Q: What is the target, and where is its site?

A: It is an FeS cluster biogenesis domain-containing protein from Anaerobacillus, or possibly one domain of it. The site spans strands and neighbouring helices and loops. All structures and binding effects here are predictions, however plausible, and none is measured.

Q: The target sequence is: MVFEISQSAAEFYKNEFVLGNNEAVRLFVRGAEGFFIGVEKDLLEKESHIIEKNGVKFFITENDQWHFEGKTLDFDPKTESMILS

The starting binder, a nanobody, is: QVKLQQSGGGLVQPGGSLRLSCAASESVYKSDVMGWYRQAPGNQRELVATITGYLMVFYADSVKGRFTISRDNAKNTVYLQMNNLEPGDTAVYYCNLRRFSSRDPAYEYWGQGTQVTVSS

Computed backbone of the complex, before any changes:
């Protein structure tokens, strides 16, 4: 799987969450056509796609990976929003 | 239990701009998905844009680059800035809040609707 997270996006989520042992930032999808892209703290799943950026671990479980394939998550300071493109 | 109060909208010429607002009656969760749908006469309601309190956004292809969704968590309010409006944007716009996590069932709340008319 090819998926990238920018430094600025990782820094935002590093400040957003307090991660305990074996916890990481989960990226996930709900709804048809991916209308509901979510972020939450959760226990790290070993059989997921794991990315470490800026000292933060992110993961995407197998069922969600196809929505993120070939994309980059980046923070846009002008709109104050995360862009997945 | 959550009530969504919409404001904004109206009549504007093609190429014009409008800003829609939607305030929740109580605190919203960062994991809540807030957004906008629209429905023109004779058409099915369609998704326009969504945003979470963690700033993840989605836009329908028909509005990308022209509309910007934003969220003020302190005011429990979501906004839709609509620029370069076209007659095809004419519709009733509905604010939506969907409360879910990967583990919880979803709850859904709708605003009352706001008419946007793009006409010369």
């Amino acid at each position: 799987m090819v998926f990238e997270i920018s430094q600025s996006a990782a820094e935002f989520y590093k400040n957003e969450f307090v991660l305990g042992n074996n916890e990481a930032v989960r990226l996930f999808v709900r709804g048809a056509e991916g209308f509901f892209i979510g972020v939450e703290k959760d226990l790290l799943e070993k059989e997921s796609h794991i990315i470490e950026k800026n000292g933060v671990k992110f993961f995407i479980t197998e069922n969600d990976q196809w929505h993120f394939e070939g994309k980059t998550l980046d923070f846009d300071p002008k709109t104050e929003s995360m862009i997945l493109s | 239990q959550v009530k969504l109060q919409q404001s904004g909208g109206g009549l504007v010429q093609p190429g014009g701009s409008l800003r829609l607002s939607c305030a929740a009656s109580e605190s919203v969760y960062k994991s809540d998905v807030m957004g906008w749908y629209r429905q023109a006469p004779g058409n099915q309601r369609e998704l326009v844009a969504t945003i979470t309190g963690y700033l993840m956004v989605f836009y329908a292809d028909s509005v990308k680059g022209r509309f910007t969704i934003s969220r003020d968590n302190a005011k429990n309010t979501v906004y839709l800035q609509m620029n370069n409006l076209e007659p095809g944007d004419t519709a009733v716009y509905y604010c939506n809040l969907r409360r879910f996590s990967s583990r919880d069932p979803a709850y859904e709340y709708w605003g009352q609707g706001t008419q946007v008319t793009v006409s010369s």

Numbering runs sequentially along each chain, without an antibody scheme. How does the binder's F58N fare in the first trial?

A: Phe58, in CDR2, only grazes the target's Phe35. With Asn, the design is less likely to bind, by the model, so the start remains the incumbent, the best design so far. Asn58 hydrogen-bonds to the backbone of target Phe35 and rests against Ile37, but this may not repay losing a ring beside a hydrophobic surface.

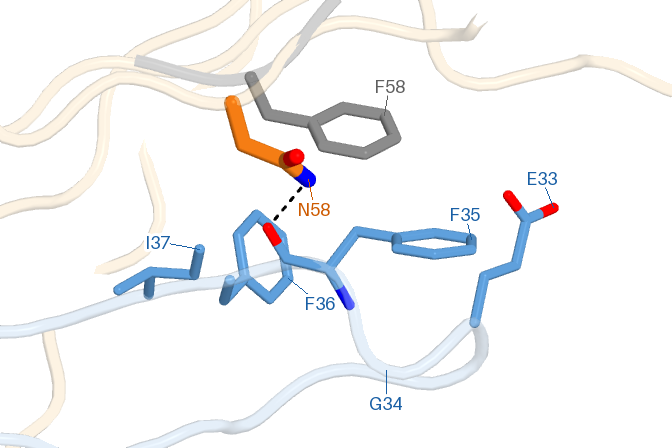
F58N near target Phe35, Phe36 and Ile37, with the old side chain gray, the new one orange and target residues blue. These views use one predicted model apiece and draw its polar contacts as dashes; the description keeps to bonds found in a majority of the models.

Q: What about L55Y?

A: Leu55, in CDR2, lies against target Phe12 and Ser81 and forms a backbone-to-backbone hydrogen bond with Met82. The edit makes binding less likely, by the model. Tyr55 keeps that bond and the Phe12 contact but leaves Ser81, so the ring may be too bulky.

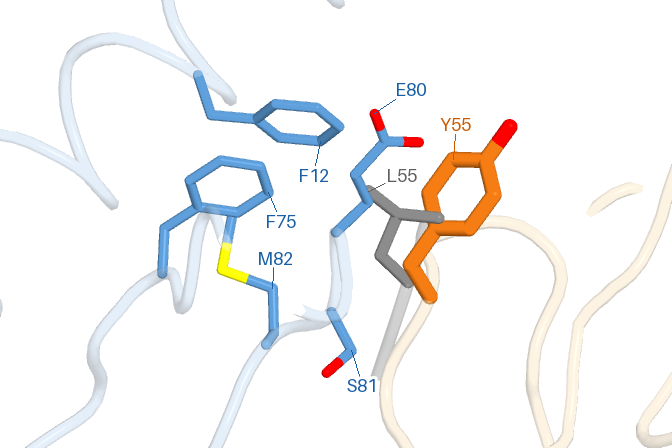
L55Y beside target Phe12, Ser81 and Met82.

Q: And V57M?

A: Val57, also in CDR2, touches target Ser81. The model rates the variant less likely to bind. It finds no reliable pose, so there are no new contacts to explain the drop.

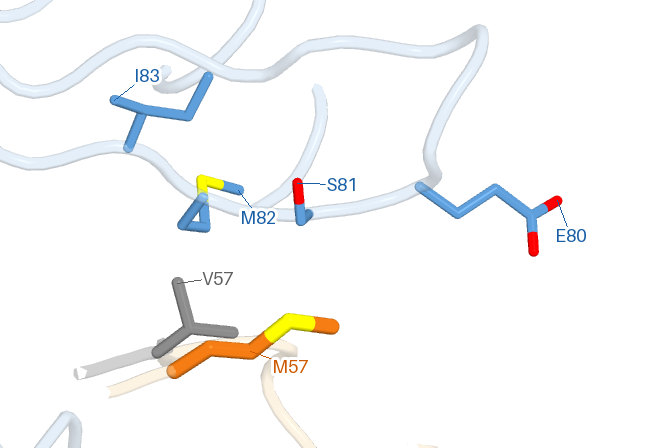
V57M near target Glu80, Ser81 and Met82.

Q: What does Y54I do?

A: Tyr54, in CDR2, nestles against target Glu16 and Phe17 and has a hydrogen bond with Tyr13 involving backbone. This design is far less likely to bind, by the model. Its placement is uncertain, but a short, branched side chain may be unable to fill the ring's space.

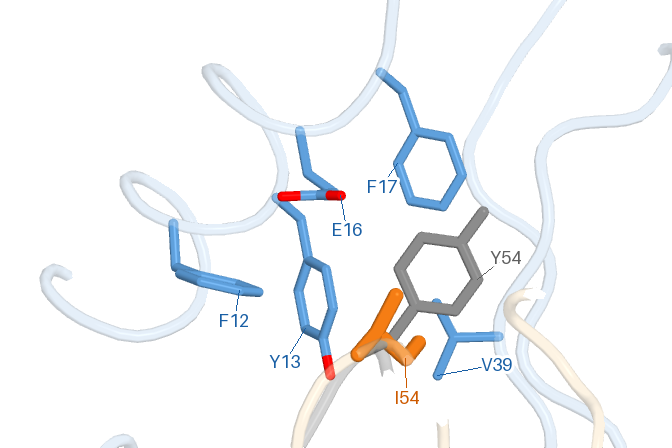
Y54I among target Tyr13, Glu16 and Phe17.

Q: How does L55F/F100D fare?

A: Leu55 meets target Phe12, Ser81 and Met82, while Phe100, in CDR3, leans on target Arg30 and Phe36. Together the edits leave the design less likely to bind, by the model. Phe55 keeps leucine's contacts, and binder Val57 gains a backbone bond to target Met82. Asp100 forms a salt bridge with Arg30 but loses Phe36. That lost aromatic packing may matter, though neither edit is tested alone.

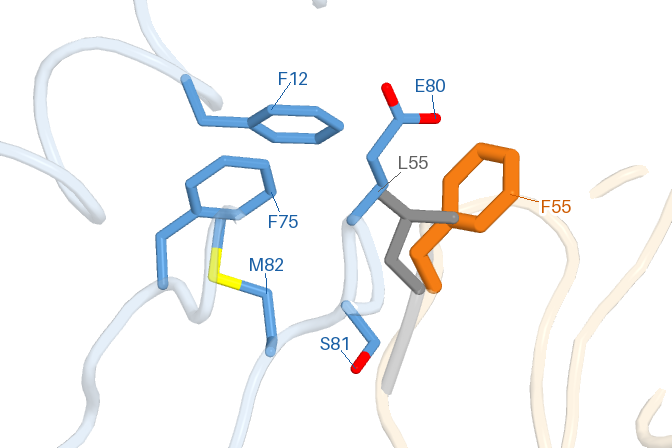
L55F beside target Phe12, Ser81 and Met82.

Q: What happens with P105D?

A: Pro105, in CDR3, has no lasting contact with the target. By the model, the variant is more likely to bind, and it becomes the incumbent. Asp105 makes no steady contact either, but binder Arg103 gains a hydrogen bond with target Arg30, Asp104 reaches target Gly31, and Val57 bonds to the target's Met82 backbone. Replacing rigid proline may let the loop settle differently.

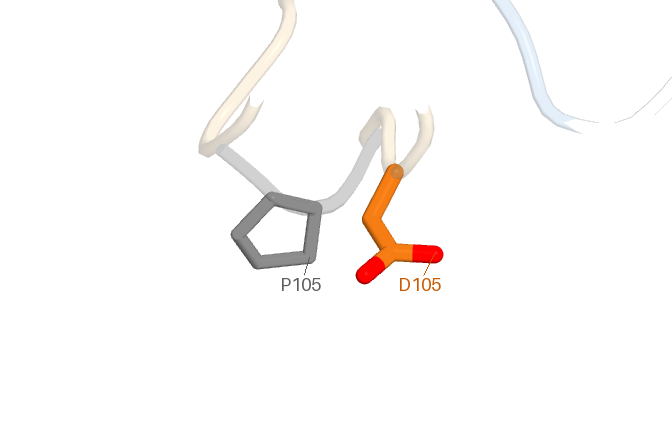
P105D, with the old binder laid onto the new pose and no target residue close enough to draw.

Q: And R103P?

A: Arg103, in CDR3, forms a salt bridge with target Asp64, touches Phe28 and hydrogen-bonds with Arg30 and Gly31, although it lies near the like-charged Arg26. Proline makes the design less likely to bind, by the model. Only the backbone bond to Gly31 survives, suggesting that arginine's contacts outweigh any repulsion.

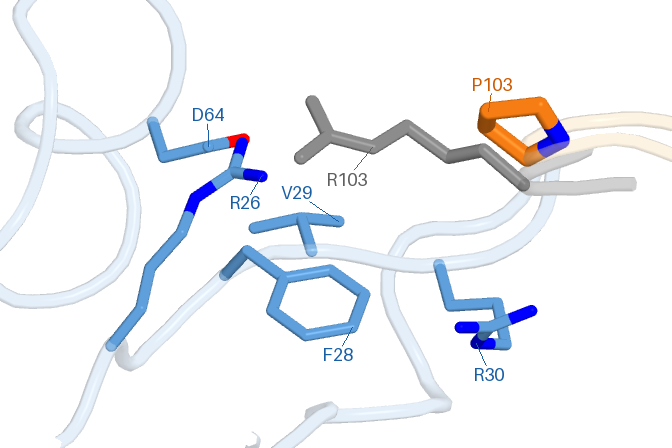
R103P near target Arg26, Phe28, Arg30 and Asp64.

Q: What does L55G do?

A: It removes the side chain that touches target Phe12 and Ser81. Binding is less likely than for the incumbent, by the model. The backbone bond to target Met82 persists, but that packing goes, as do binder contacts with target Thr79 and Gly31. Glycine probably leaves a gap and loosens the loop.

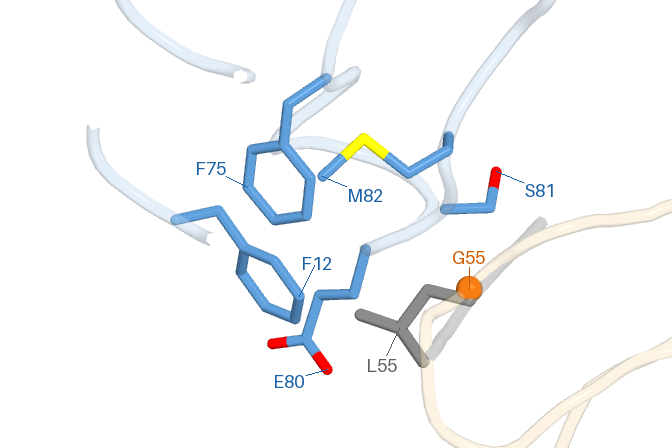
L55G beside target Phe12, Ser81 and Met82.

Q: How about Y54K?

A: In the incumbent, Tyr54 bonds with target Tyr13 and lies against Glu16, Phe17 and Val39. The model finds the lysine variant less likely to bind. Lys54 keeps those partners and adds a salt bridge to Glu16, while binder Arg103 gains a bond to the target's Val29 backbone. Taken with the isoleucine result, this suggests that a broad ring fills the spot better than an aliphatic chain.

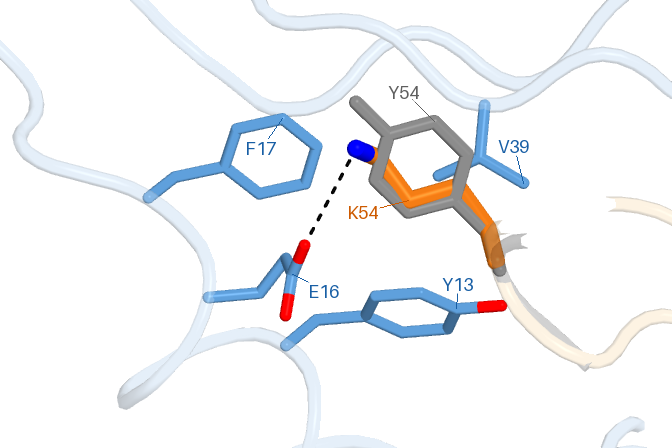
Y54K among target Tyr13, Glu16, Phe17 and Val39.

Q: And D105R?

A: Asp105 has no steady partner on the target. With the charge reversed, the design is less likely to bind, by the model. Arg105 finds no partner either. Binder Leu47 picks up target Phe35, but Phe100 and Asp104 both lose target Gly31. As before, this position seems to act through the loop's shape.

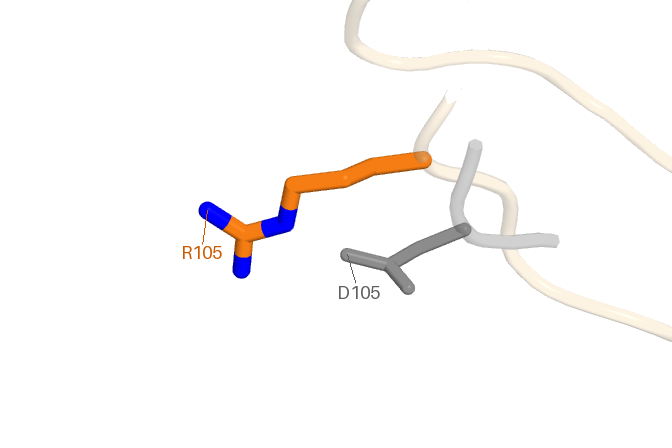
D105R, with no target residue close enough to draw.

Q: What comes of F100W?

A: Phe100 now rests on target Arg30, Gly31 and Phe36. Tryptophan yields a design more likely to bind, by the model, and this is the new incumbent. The partners stay the same, so the larger ring may simply cover them more fully.

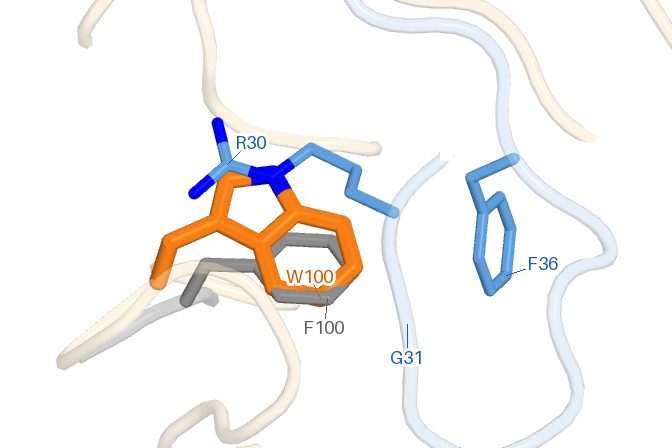
F100W against target Arg30, Gly31 and Phe36.

Q: What about F58H/R103P?

A: Phe58 has no steady target contact here. Arg103 pairs with target Asp64, sits near Arg26 and hydrogen-bonds with Val29, Arg30 and Gly31. The model judges this combination less likely to bind. His58 finds no partner, Pro103 keeps only the Gly31 bond, and binder Asp104 loses its own bond to Gly31. R103P is unfavorable alone and could account for this, leaving histidine's effect unknown.

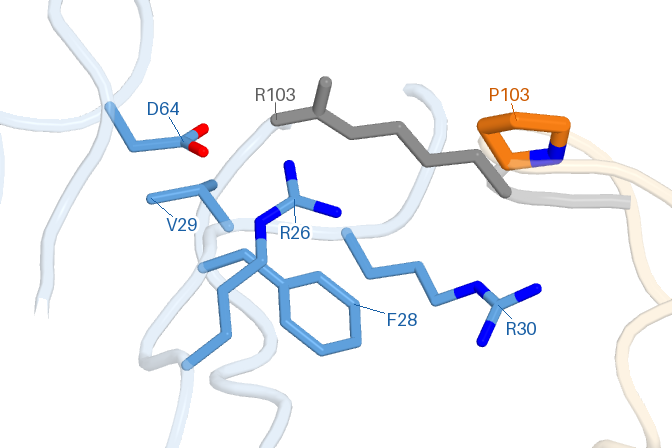
R103P near target Arg26, Val29, Arg30 and Asp64.

Q: And S102T?

A: Ser102, in CDR3, has a hydrogen bond with target Arg30 involving backbone. The variant is about as likely to bind, by the model, so the incumbent stays. Thr102 keeps the bond, and its extra methyl apparently adds little.

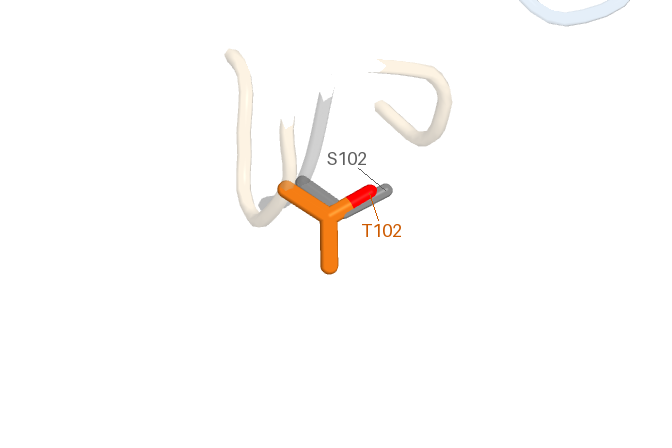
S102T, with no target residue close enough to draw.

Q: How does V33Y/F58Y fare?

A: Val33, in CDR1, touches target Phe36, while Phe58 has no lasting contact. This design is far more likely to bind, by the model, and takes over as the incumbent. Tyr33 lies against target Phe36 and Ile37 and hydrogen-bonds to their backbone and that of Gly38. Tyr58 settles on target Phe35.

Elsewhere, binder Leu47 gains target Phe36 and Met56 gains Tyr13 and Gly38, while Leu55 leaves Ser81, and Ser102 and Arg103 lose their bonds with Arg30. Tyrosine's ring and hydroxyl plausibly suit a surface offering both aromatic side chains and exposed backbone, but the credit belongs to the pair.

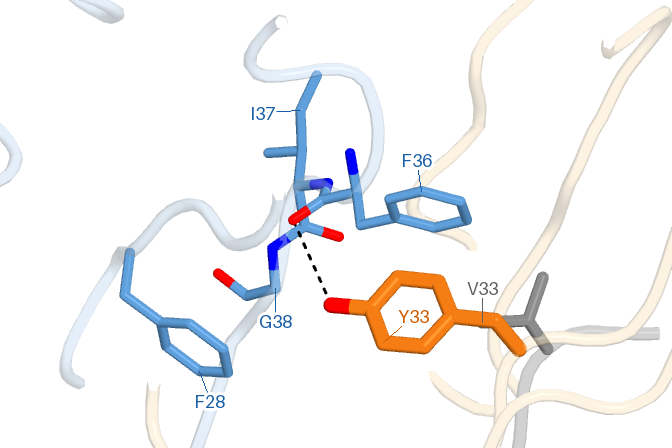
V33Y near target Phe36, Ile37 and Gly38.

Q: What does T50M do?

A: Thr50, in CDR2, touches target Phe36. By the model, the likelihood of binding is essentially unchanged, and the incumbent stands. Met50 keeps Phe36, and binder Arg98 gains a salt bridge to target Glu33. Binder Leu55 and Ser102 recover target Ser81 and Arg30, respectively. However, Tyr33 loses its packing on target Ile37 and its bonds to Phe36 and Gly38, so gains and losses may cancel.

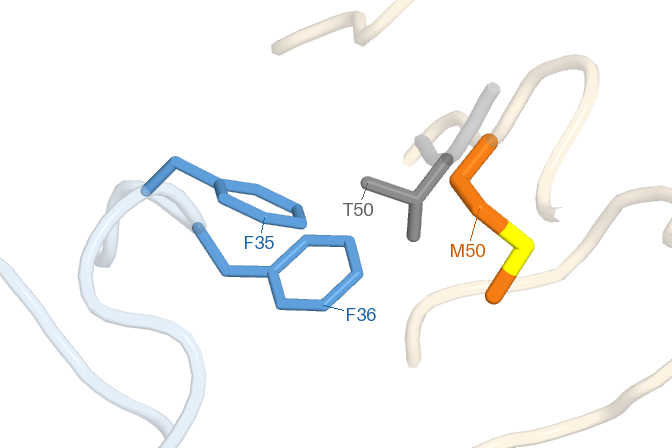
T50M beside target Phe35 and Phe36.

Q: And Y33R?

A: Tyr33 covers target Phe36 and Ile37 and bonds to the backbone from Phe36 to Gly38. Arginine leaves the design far less likely to bind, by the model. Arg33 retains only the packing on Phe36. Binder Leu55 regains target Ser81, but Leu47 and Thr50 lose their hold on the target's Phe35 and Phe36 patch. A flexible, charged chain seems a poor substitute for tyrosine here.

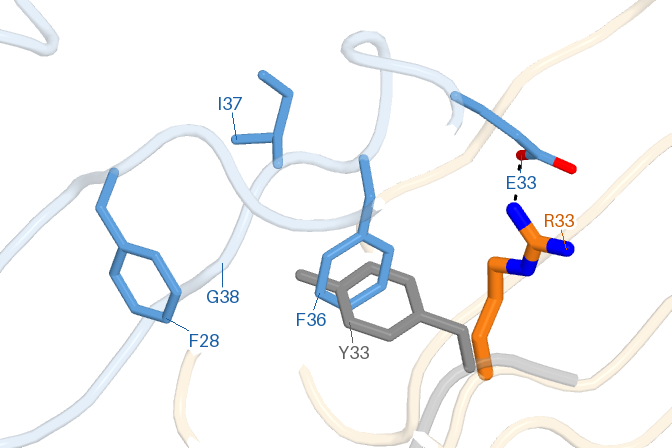
Y33R near target Phe36, Ile37 and Gly38.

Q: What about L55N?

A: Leu55 now touches target Phe12 and keeps its backbone bond with Met82. The model finds the variant neither more nor less likely to bind, so the incumbent remains. Asn55 preserves both contacts and adds a bond to the target's Glu80 backbone. Binder Val57 gains a backbone bond to target Met82, while Met56 loses target Tyr13 and Gly38. Asparagine is close to leucine in size, which may matter more here than hydrophobicity.

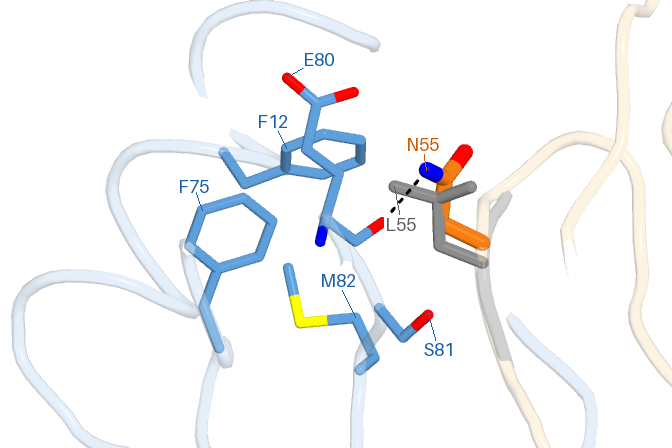
L55N beside target Phe12, Glu80 and Met82.

Q: Which design is best overall?

A: The one carrying V33Y/F58Y/F100W/P105D. By the model, it is far more likely to bind than the start, and its predicted interface is confident.

Its sequence is: QVKLQQSGGGLVQPGGSLRLSCAASESVYKSDYMGWYRQAPGNQRELVATITGYLMVYYADSVKGRFTISRDNAKNTVYLQMNNLEPGDTAVYYCNLRRWSSRDDAYEYWGQGTQVTVSS

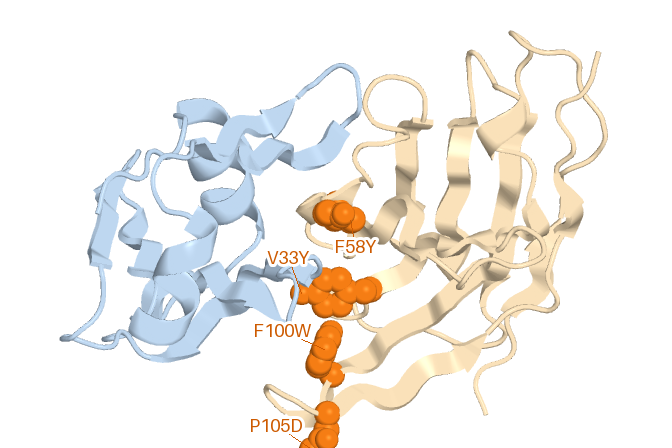
The whole final complex, with the target pale blue, the binder pale orange and side chains that differ from the start as orange spheres.

Q: What does this target want from a binder?

A: The predictions favor aromatic cover around target Phe35 to Gly38, supplied by binder Tyr33, Tyr58 and Trp100, with Trp100 also reaching Arg30 and Gly31. They favor tyrosine at binder position 54, against target Glu16 and Phe17, and a medium-sized residue at 55, whose backbone pairs with target Met82. They also favor Arg103 facing target Asp64, and aspartate at 105, probably for loop shape. Binder Met56 sits among hydrophobic target residues and Lys30 pairs with target Glu16, though neither is tested.

The predictions disfavor trading the rings at binder positions 33 and 54 for aliphatic or charged chains, as well as tyrosine or glycine at 55, methionine at 57, asparagine at 58, proline at 103 and arginine at 105. In these trials, a new salt bridge or hydrogen bond does not appear to make up for a lost aromatic ring.